# Mutating a helical minibinder against exodeoxyribonuclease I

Target, exodeoxyribonuclease I from Gammaproteobacteria (possibly a single domain): MHATIAMAKLVKQAQPRLFDYLLQHRNKHKLNALIDVAEMTPLMHVSGMFGAARGNTSWVSPLAWHPDNKNAVIMCDLAGDITPLLELNADELRERLYTRRDQLAADQAPVPIKLVHINKCPVLAPAKTLLPENADRLGIDRQACLDNLKVLRQHPEIREKVVAIFAEAAPFTPNDDVDAKLYDGFFSDADKAAMRIIQQTKPQNLPALDLTFSDGRMKELLFRFRARNYPNTLDDAEQRRWLQHRQEVLSAERVQSYILQLESLYNLHEGDKEKMALLKALFDYGKQLVG

Starting binder, 86 residues: MSKEDEKILEALLGRLAELAQIKFALEEKLEESGGKDKELKKALKIVKEKIEVVVKETENFLEKQDDDDDEVEFFRNLLAFFKIFM

Here is the predicted structure of the unmutated complex.
């Protein structure tokens, strides 16, 4: 009896209007109206890049539109450490942004910016539509975000620096060149037959080759390894795919499924020394996803 | 994504939002009682079990959808957001 009464009184706190708002504001034209780079008006944003411990959610501030892509806005994560934006020049910011995440020193704060593509159904709403108690449940330190926003508004040179990062992207040299010499450090000779087939296959024919890895899950695991260790090498479609994958993989259930699939393959191929070396590398990568 | 599939996802997520409201309300009331109210504990257990069912239904539905569809990615992000309320 009193549980029924309590339920009726408390339905209001979950912000059903926020849910409806998010549904109605997923298209490019409505999202473009939310973005005010001149005022740096803060937005709530949901993305796997923020991490499951933060509910995939943060407050962001639009700093500038991308210089070459009219659908992309350069956002600052207001919950991040903005010190790099204040202290580093554009070249230093670009270098740190292009550095693999696992290669940053413990005392190097990551650059707290990301691109948001308004034509790809991002989850955005005005930051103020999230009630204070719900922001607290998400672990959003609202005062810290507002303090960072105040600093960003007082330093207009940051806007020019972040635009410069994307206007003059450094020349790209891929680390996963299929030359056998480049693969000696990551893949054993056990991978060489599959890598030769990939090297000899034109890009448009690559989907037909996933049978070489016993099934398509091996190709997916290699993509995930690239994305985690070499995020700078991903094109726009691969970056979207990686962001979606990070949201799914950070669940403990999906990591457990990944490990069980590797154990199954391990048992099937126990006598194949070259395949076992590849499987061990993929197993060690899967352990890193948990840690 | 089809318009029928979109309506199904909207209904599932709307139901999760409602259940999350009820869960938070019950947790707050239980805390106010010092954790002693047995009827609130029973109600909270029922709501948590219902949330798990609807989350699994929503996840199964999304798994059948095209991974390259931006609207599917939007709904996956929305589920991830509301799971924190749950």
């Amino acid at each position: 009896m009193h549980a029924t009464i309590a339920m009726a009184k408390l339905v209001k706190q979950a912000q059903p209007r926020l849910f409806d708002y998010l549904l109605q504001h997923r298209n490019k034209h409505k999202l473009n109206a939310l973005i005010d780079v001149a005022e740096m008006t803060p937005l709530m944003h949901v993305s796997g890049m923020f991490g499951a411990a933060r509910g995939n959610t943060s407050w962001v501030s639009p700093l500038a539109w991308h210089p070459d892509n009219k659908n992309a806005v350069i956002m600052c994560d207001l919950a991040g450490d903005i010190t790099p934006l204040l202290e580093l020049n554009a070249d230093e910011l670009r270098e740190r942004l292009y550095t693999r995440r696992d290669q940053l020193a413990a005392d190097q704060a990551p650059v707290p910016i990301k691109l948001v593509h308004i034509n790809k159904c991002p989850v955005l709403a005005p930051a103020k539509t999230l009630l204070p108690e719900n922001a607290d449940r998400l672990g959003i330190d609202r005062q810290a975000c507002l303090d960072n926003l105040k600093v960003l508004r007082q330093h207009p040179e940051i806007r020019e620096k972040v635009v410069a990062i994307f206007a003059e992207a450094a020349p790209f040299t891929p680390n996963d060149d299929v030359d056998a010499k480049l693969y000696d450090g990551f893949f054993s000779d056990a991978d060489k037959a599959a890598m030769r087939i990939i090297q000899q296959t034109k890009p448009q024919n690559l989907p037909a080759l996933d049978l070489t890895f016993s099934d398509g899950r091996m190709k997916e695991l290699l993509f995930r390894f690239r994305a985690r260790n070499y995020p700078n090498t991903l094109d726009d479609a691969e970056q979207r795919r990686w962001l979606q994958h990070r949201q799914e993989v950070l669940s403990a259930e999906r990591v457990q499924s990944y490990i069980l699939q590797l154990e199954s393959l391990y048992n099937l191929h126990e006598g194949d020394k070259e395949k076992m070396a590849l499987l061990k590398a993929l197993f060690d990568y899967g352990k890193q996803l948990v840690g | 994504m089809s318009k029928e599939d979109e309506k199904i996802l909207e209904a599932l997520l709307g139901r999760l939002a409602e259940l999350a409201q009820i869960k938070f309300a019950l947790e707050e009331k239980l805390e106010e009682s010092g954790g002693k109210d047995k009827e609130l504990k029973k109600a909270l257990k029922i709501v948590k079990e219902k949330i798990e069912v609807v989350v699994k239904e929503t996840e199964n539905f999304l798994e059948k959808q095209d991974d390259d569809d931006d609207e599917v990615e939007f709904f996956r992000n929305l589920l991830a957001f509301f799971k924190i309320f749950m």

The starting binder met the target through helices 1 and 3. On helix 3, F74, L78, F81 and F82 covered a hydrophobic site that included target L18, F19, L22, L23, M44 and V46. On helix 1, E6 and E10 formed salt bridges with target R26, while Q21 rested against target A14 and P16.

All structures and binding effects here were computed, and none was tested experimentally. Each round was compared with the baseline, the best design up to that point.

## Round 1: D70E

Following D70E, predicted binding was reduced. D70, on binder helix 3, had packed against target K120, but the variant could not be placed reliably. Glutamate keeps the charge and adds a methylene, so side-chain length may matter here.

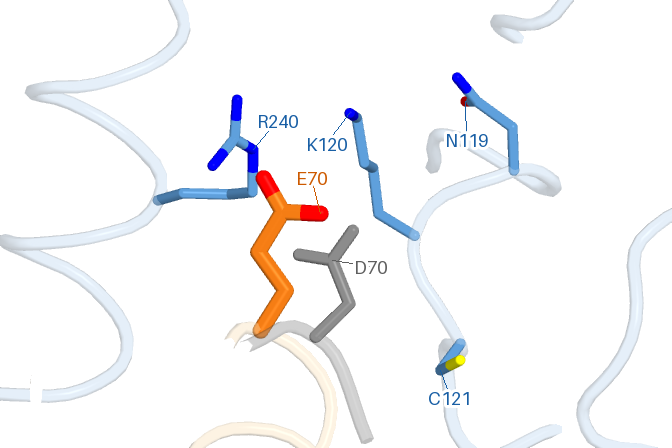
D70E laid onto the earlier pose near target N119, K120 and C121, with the old side chain gray, the new one orange and target residues blue. Only one of the repeated predictions is pictured each time, with dashes for its possible hydrogen bonds; a bond that most other predictions lack is treated as absent in the text.

## Round 2: E28I

The E28I variant showed a loss in predicted affinity. E28, on binder helix 1, had only grazed target Q13, and the isoleucine variant had no dependable pose. So light a contact did not explain the loss.

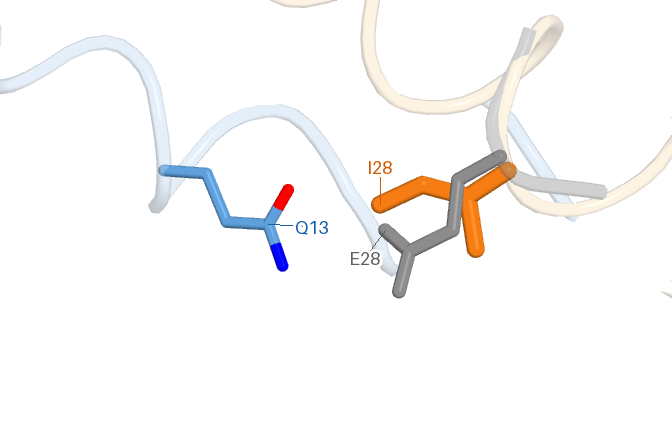
E28I laid onto the earlier pose, with target Q13.

## Round 3: E39S and R76Y

Together, E39S and R76Y weakened computed affinity. Neither E39 on binder helix 2 nor R76 on helix 3 had held a steady target contact, yet replacing both charged residues left the pose uncertain. The contacts offered no reason, and neither mutation could be singled out.

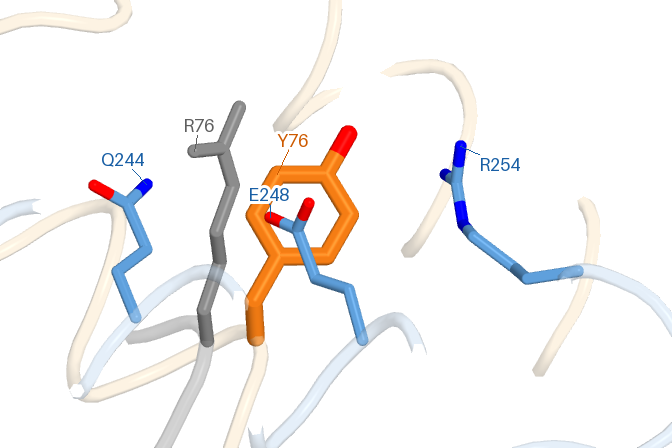
R76Y laid onto the earlier pose, with target Q244, E248 and R254.

## Round 4: F85L

Given F85L, the variant was expected to far surpass the baseline in binding. F85, at the end of binder helix 3, had packed against target N134. The pose shifted, and L85 kept that contact, reached target L138 and made a backbone hydrogen bond to target R137. A smaller aliphatic side chain probably fitted this target helix better than a rigid ring. F85L entered the baseline.

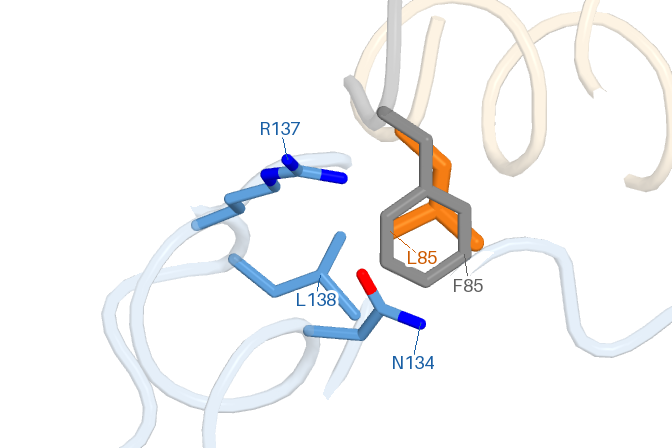
F85L with target N134, R137 and L138.

## Round 5: E32R

Following E32R, predicted binding was essentially unaltered. Position 32 on binder helix 1 made no lasting target contact as either residue, which plausibly explained why reversing its charge mattered so little. The baseline kept E32.

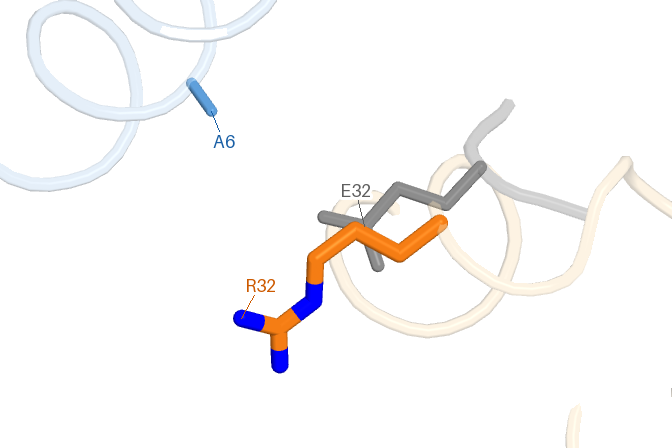
E32R with target A6.

## Round 6: E10I

The E10I variant lost predicted affinity. On binder helix 1, E10 had both packed against target L23 and formed a salt bridge with target R26. Isoleucine preserved the packing but could not pair with arginine, so the missing charge was the likely cost.

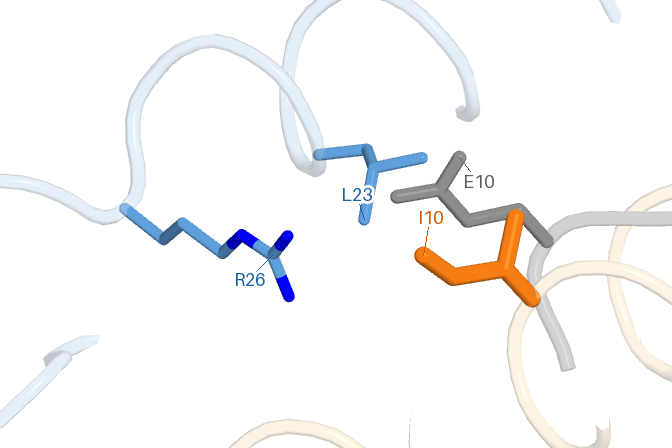
E10I with target L23 and R26.

## Round 7: L85I

L85I left computed affinity about as it was. In a shifted pose, binder I85 still packed against target N134 and L138, but lacked the backbone hydrogen bond to R137. This suggested that aliphatic packing counted for more than that bond. L85 was retained.

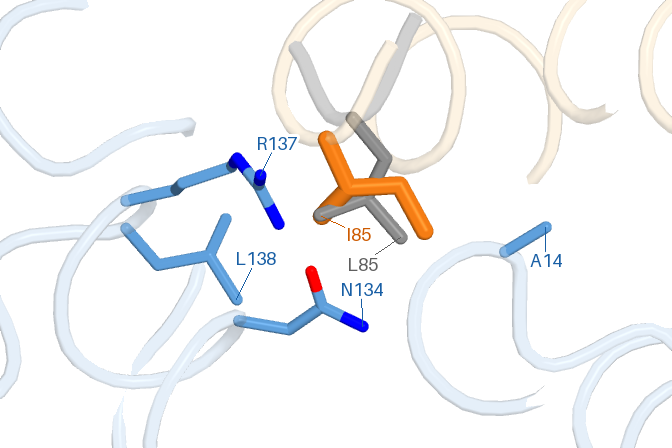
L85I with target A14, N134, R137 and L138.

## Round 8: E28K and E71R

Given E28K and E71R, the variant was expected to fall far short of the baseline. Binder E28 had no steady contact in this baseline, and E71 on helix 3 only brushed target C121. No credible pose emerged for the variant. Two charge reversals may have been unfavorable near a site bearing several lysines and arginines, though their effects were not separated.

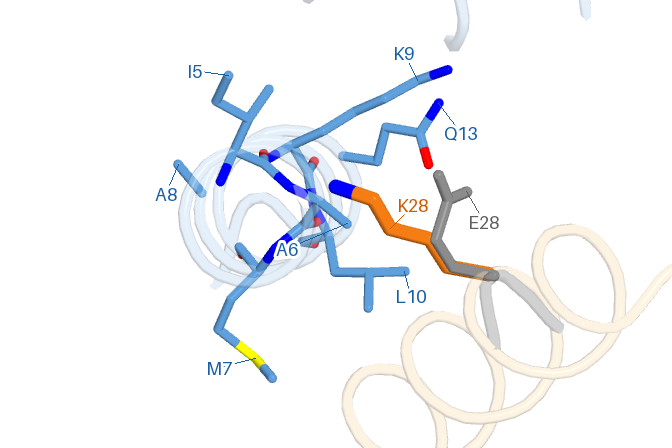
E28K laid onto the earlier pose, with target residues I5 through L10 and Q13.

## Round 9: L13F and F74Y

Following L13F and F74Y, predicted binding was sharply reduced. L13 on binder helix 1 had packed against target F19, and F74 on helix 3 against target L23, R26, C121 and V123. The variant could not be positioned with confidence. Either the bulkier residue at 13 or the added hydroxyl at 74 could have disturbed this closely packed region.

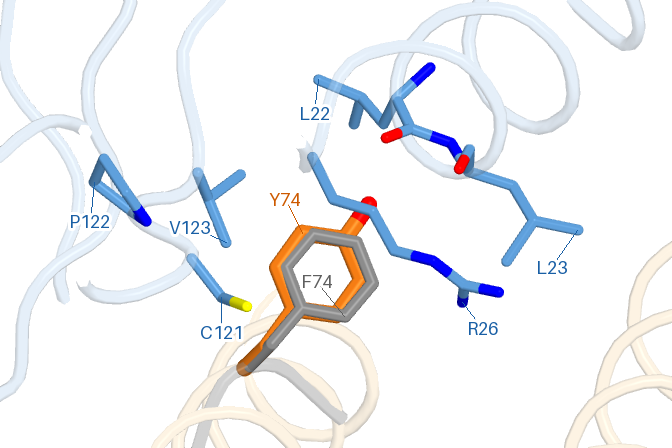
F74Y laid onto the earlier pose, with target L22, L23, R26, C121, P122 and V123.

## Round 10: A25I

The A25I variant was roughly at parity with the baseline in predicted affinity. Neither side chain at this helix 1 position touched the target consistently. As the pose shifted, binder L78 and F82 gained target V123 and L18, respectively, while binder F24 and D70 lost target A14 and C121. These changes may have offset each other, and A25I was not kept.

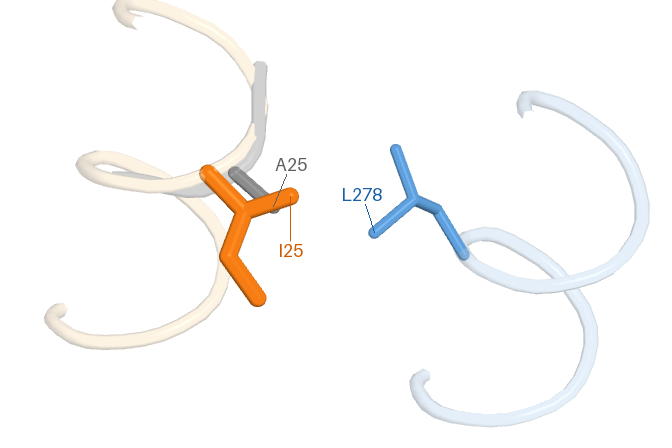
A25I with target L278, the old binder laid onto the new pose.

## Round 11: L13V

L13V improved computed affinity. Binder L13 had packed against target F19, whereas the shorter valine only skimmed F19 and L23. The pose shifted, and binder F81 and L85 both gained contact with target F19. Trimming helix 1 may have let helix 3 settle more fully against that ring. L13V was carried forward.

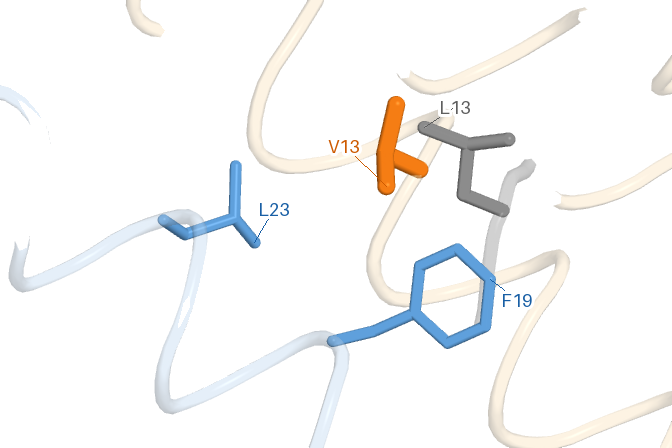
L13V with target F19 and L23.

## Round 12: Q21T and F24Y

Given Q21T and F24Y, the variant was expected to bind far more weakly than the baseline. On binder helix 1, T21 kept the contact Q21 had made with target P16. F24 had lain along target K12, Q13 and A14, but Y24 met K12 and Q15 in a shifted pose, and binder A17 lost target P16. The fit along this target loop apparently suffered, through either mutation or both.

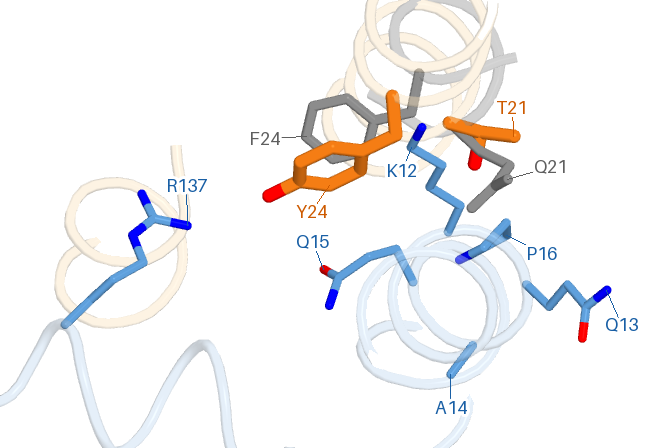
Q21T and F24Y with target K12 through P16 and R137.

## Round 13: A25V and A80M

Following A25V and A80M, predicted binding was enhanced. Binder V25 lightly touched target V11, where alanine had no steady contact. On helix 3, M80 grazed target N56, as A80 had.

The larger changes lay elsewhere. Binder Q21 left target P16, packed against Q13 and hydrogen-bonded to the K12 backbone. Binder E28 gained target V11, while binder F81 lost target L130. A better fit of helix 1 to the loop may explain the gain, but neither mutation was tested alone. Both joined the baseline.

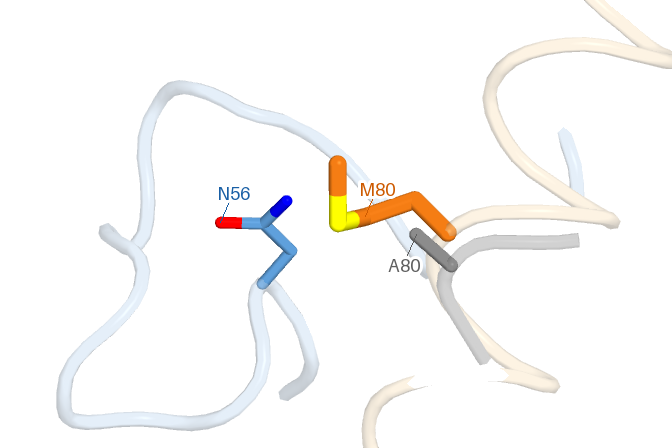
A80M with target N56.

## Round 14: A20V and F24Y

The variant with A20V and F24Y showed a large loss in predicted affinity. Binder A20 had grazed target A14, but V20 made no steady contact. In a shifted pose, Y24 packed against target R137 instead of the K12–A14 loop. Binder Q21 lost its K12 hydrogen bond and Q13 packing, and binder A17 lost target P16.

New helix 3 contacts with target N56, T57 and V123 evidently did not compensate. F24Y had now appeared in two large losses, which made it suspect, though it was never isolated.

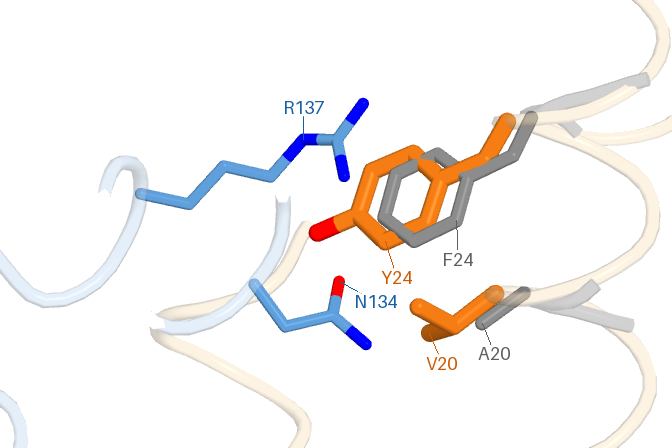
F24Y and A20V with target N134 and R137, the old binder laid onto the new pose.

## Round 15: E28D and I84N

E28D with I84N weakened computed affinity. Binder E28 had packed against target V11, a contact the shorter aspartate did not hold. On helix 3, N84 kept isoleucine's packing against target G55 and added a hydrogen bond to its backbone.

However, the pose shifted, and binder Q21 lost its Q13 packing and its hydrogen bonds to the target K12 and A14 backbone. Those losses seemed to outweigh the new bond and fresh packing against target L10, A14 and V123. Neither mutation could be blamed alone.

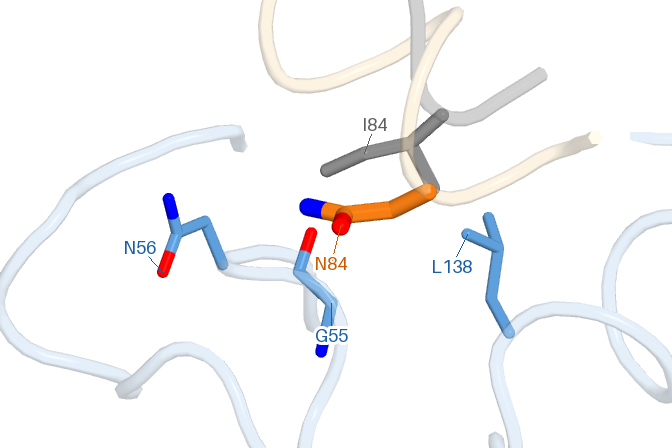
I84N with target G55, N56 and L138.

## Round 16: Q21S

Given Q21S, the variant was expected to bind much less well than the baseline. Binder Q21 had hydrogen-bonded to the backbone of target K12 and A14 and packed against Q13. Serine made only glancing contact with target V11, A14 and P16. Binder F24 also lost target K12 and Q13, and binder E28 lost target V11. Glutamine's reach and amide group probably anchored this stretch of helix 1 to the loop.

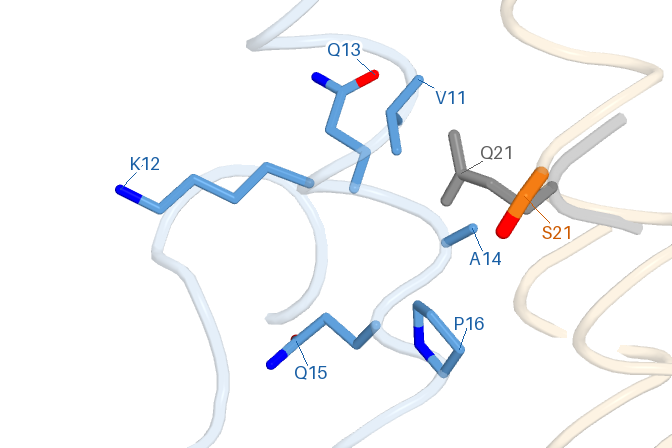
Q21S with target V11 through P16.

## The resulting design

The best design carried L13V, A25V, A80M and F85L. It was predicted to bind far better than the starting binder, with a confidently modeled interface.

Final sequence: MSKEDEKILEALVGRLAELAQIKFVLEEKLEESGGKDKELKKALKIVKEKIEVVVKETENFLEKQDDDDDEVEFFRNLLMFFKILM

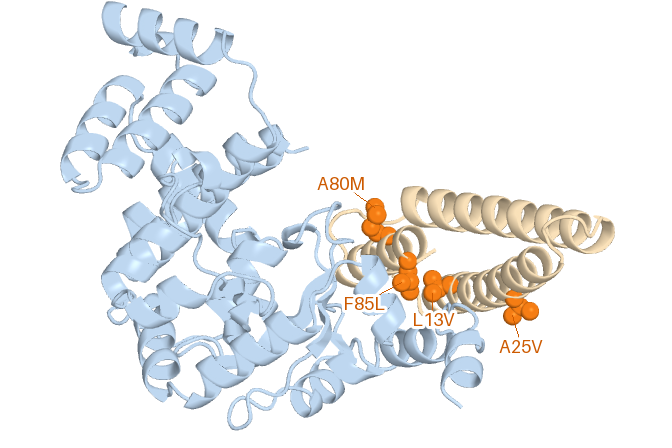
The whole final complex, with the target pale blue, the binder pale orange and side chains that differ from the start as orange spheres.

## What the predictions favor

The predictions favored a hydrophobic helix 3 face, with binder F74, F75, L78, F81 and F82 covering the patch around target F19, L22 and L23. That preference rested mainly on contacts, since most of these positions were never varied. Smaller aliphatic residues did better at two nearby positions: leucine or isoleucine over phenylalanine at binder 85, against target N134 and L138, and valine over leucine at binder 13, beside target F19.

Around this core, the models favored acidic residues: binder E6, E10 and E71 paired with target R26, and the short D70 lay beside target K120. Along the target V11–A14 loop, they favored the long amide of binder Q21, supported by F24 and E28. V25 and M80 were favored only as a pair.

The predictions argued against removing the charge at binder 10, lengthening D70, shortening Q21 or replacing E28. Tyrosine at binder 24 or 74, phenylalanine at 13, arginine at 71 and asparagine at 84 also appeared in variants with weaker predicted binding, though always alongside another mutation.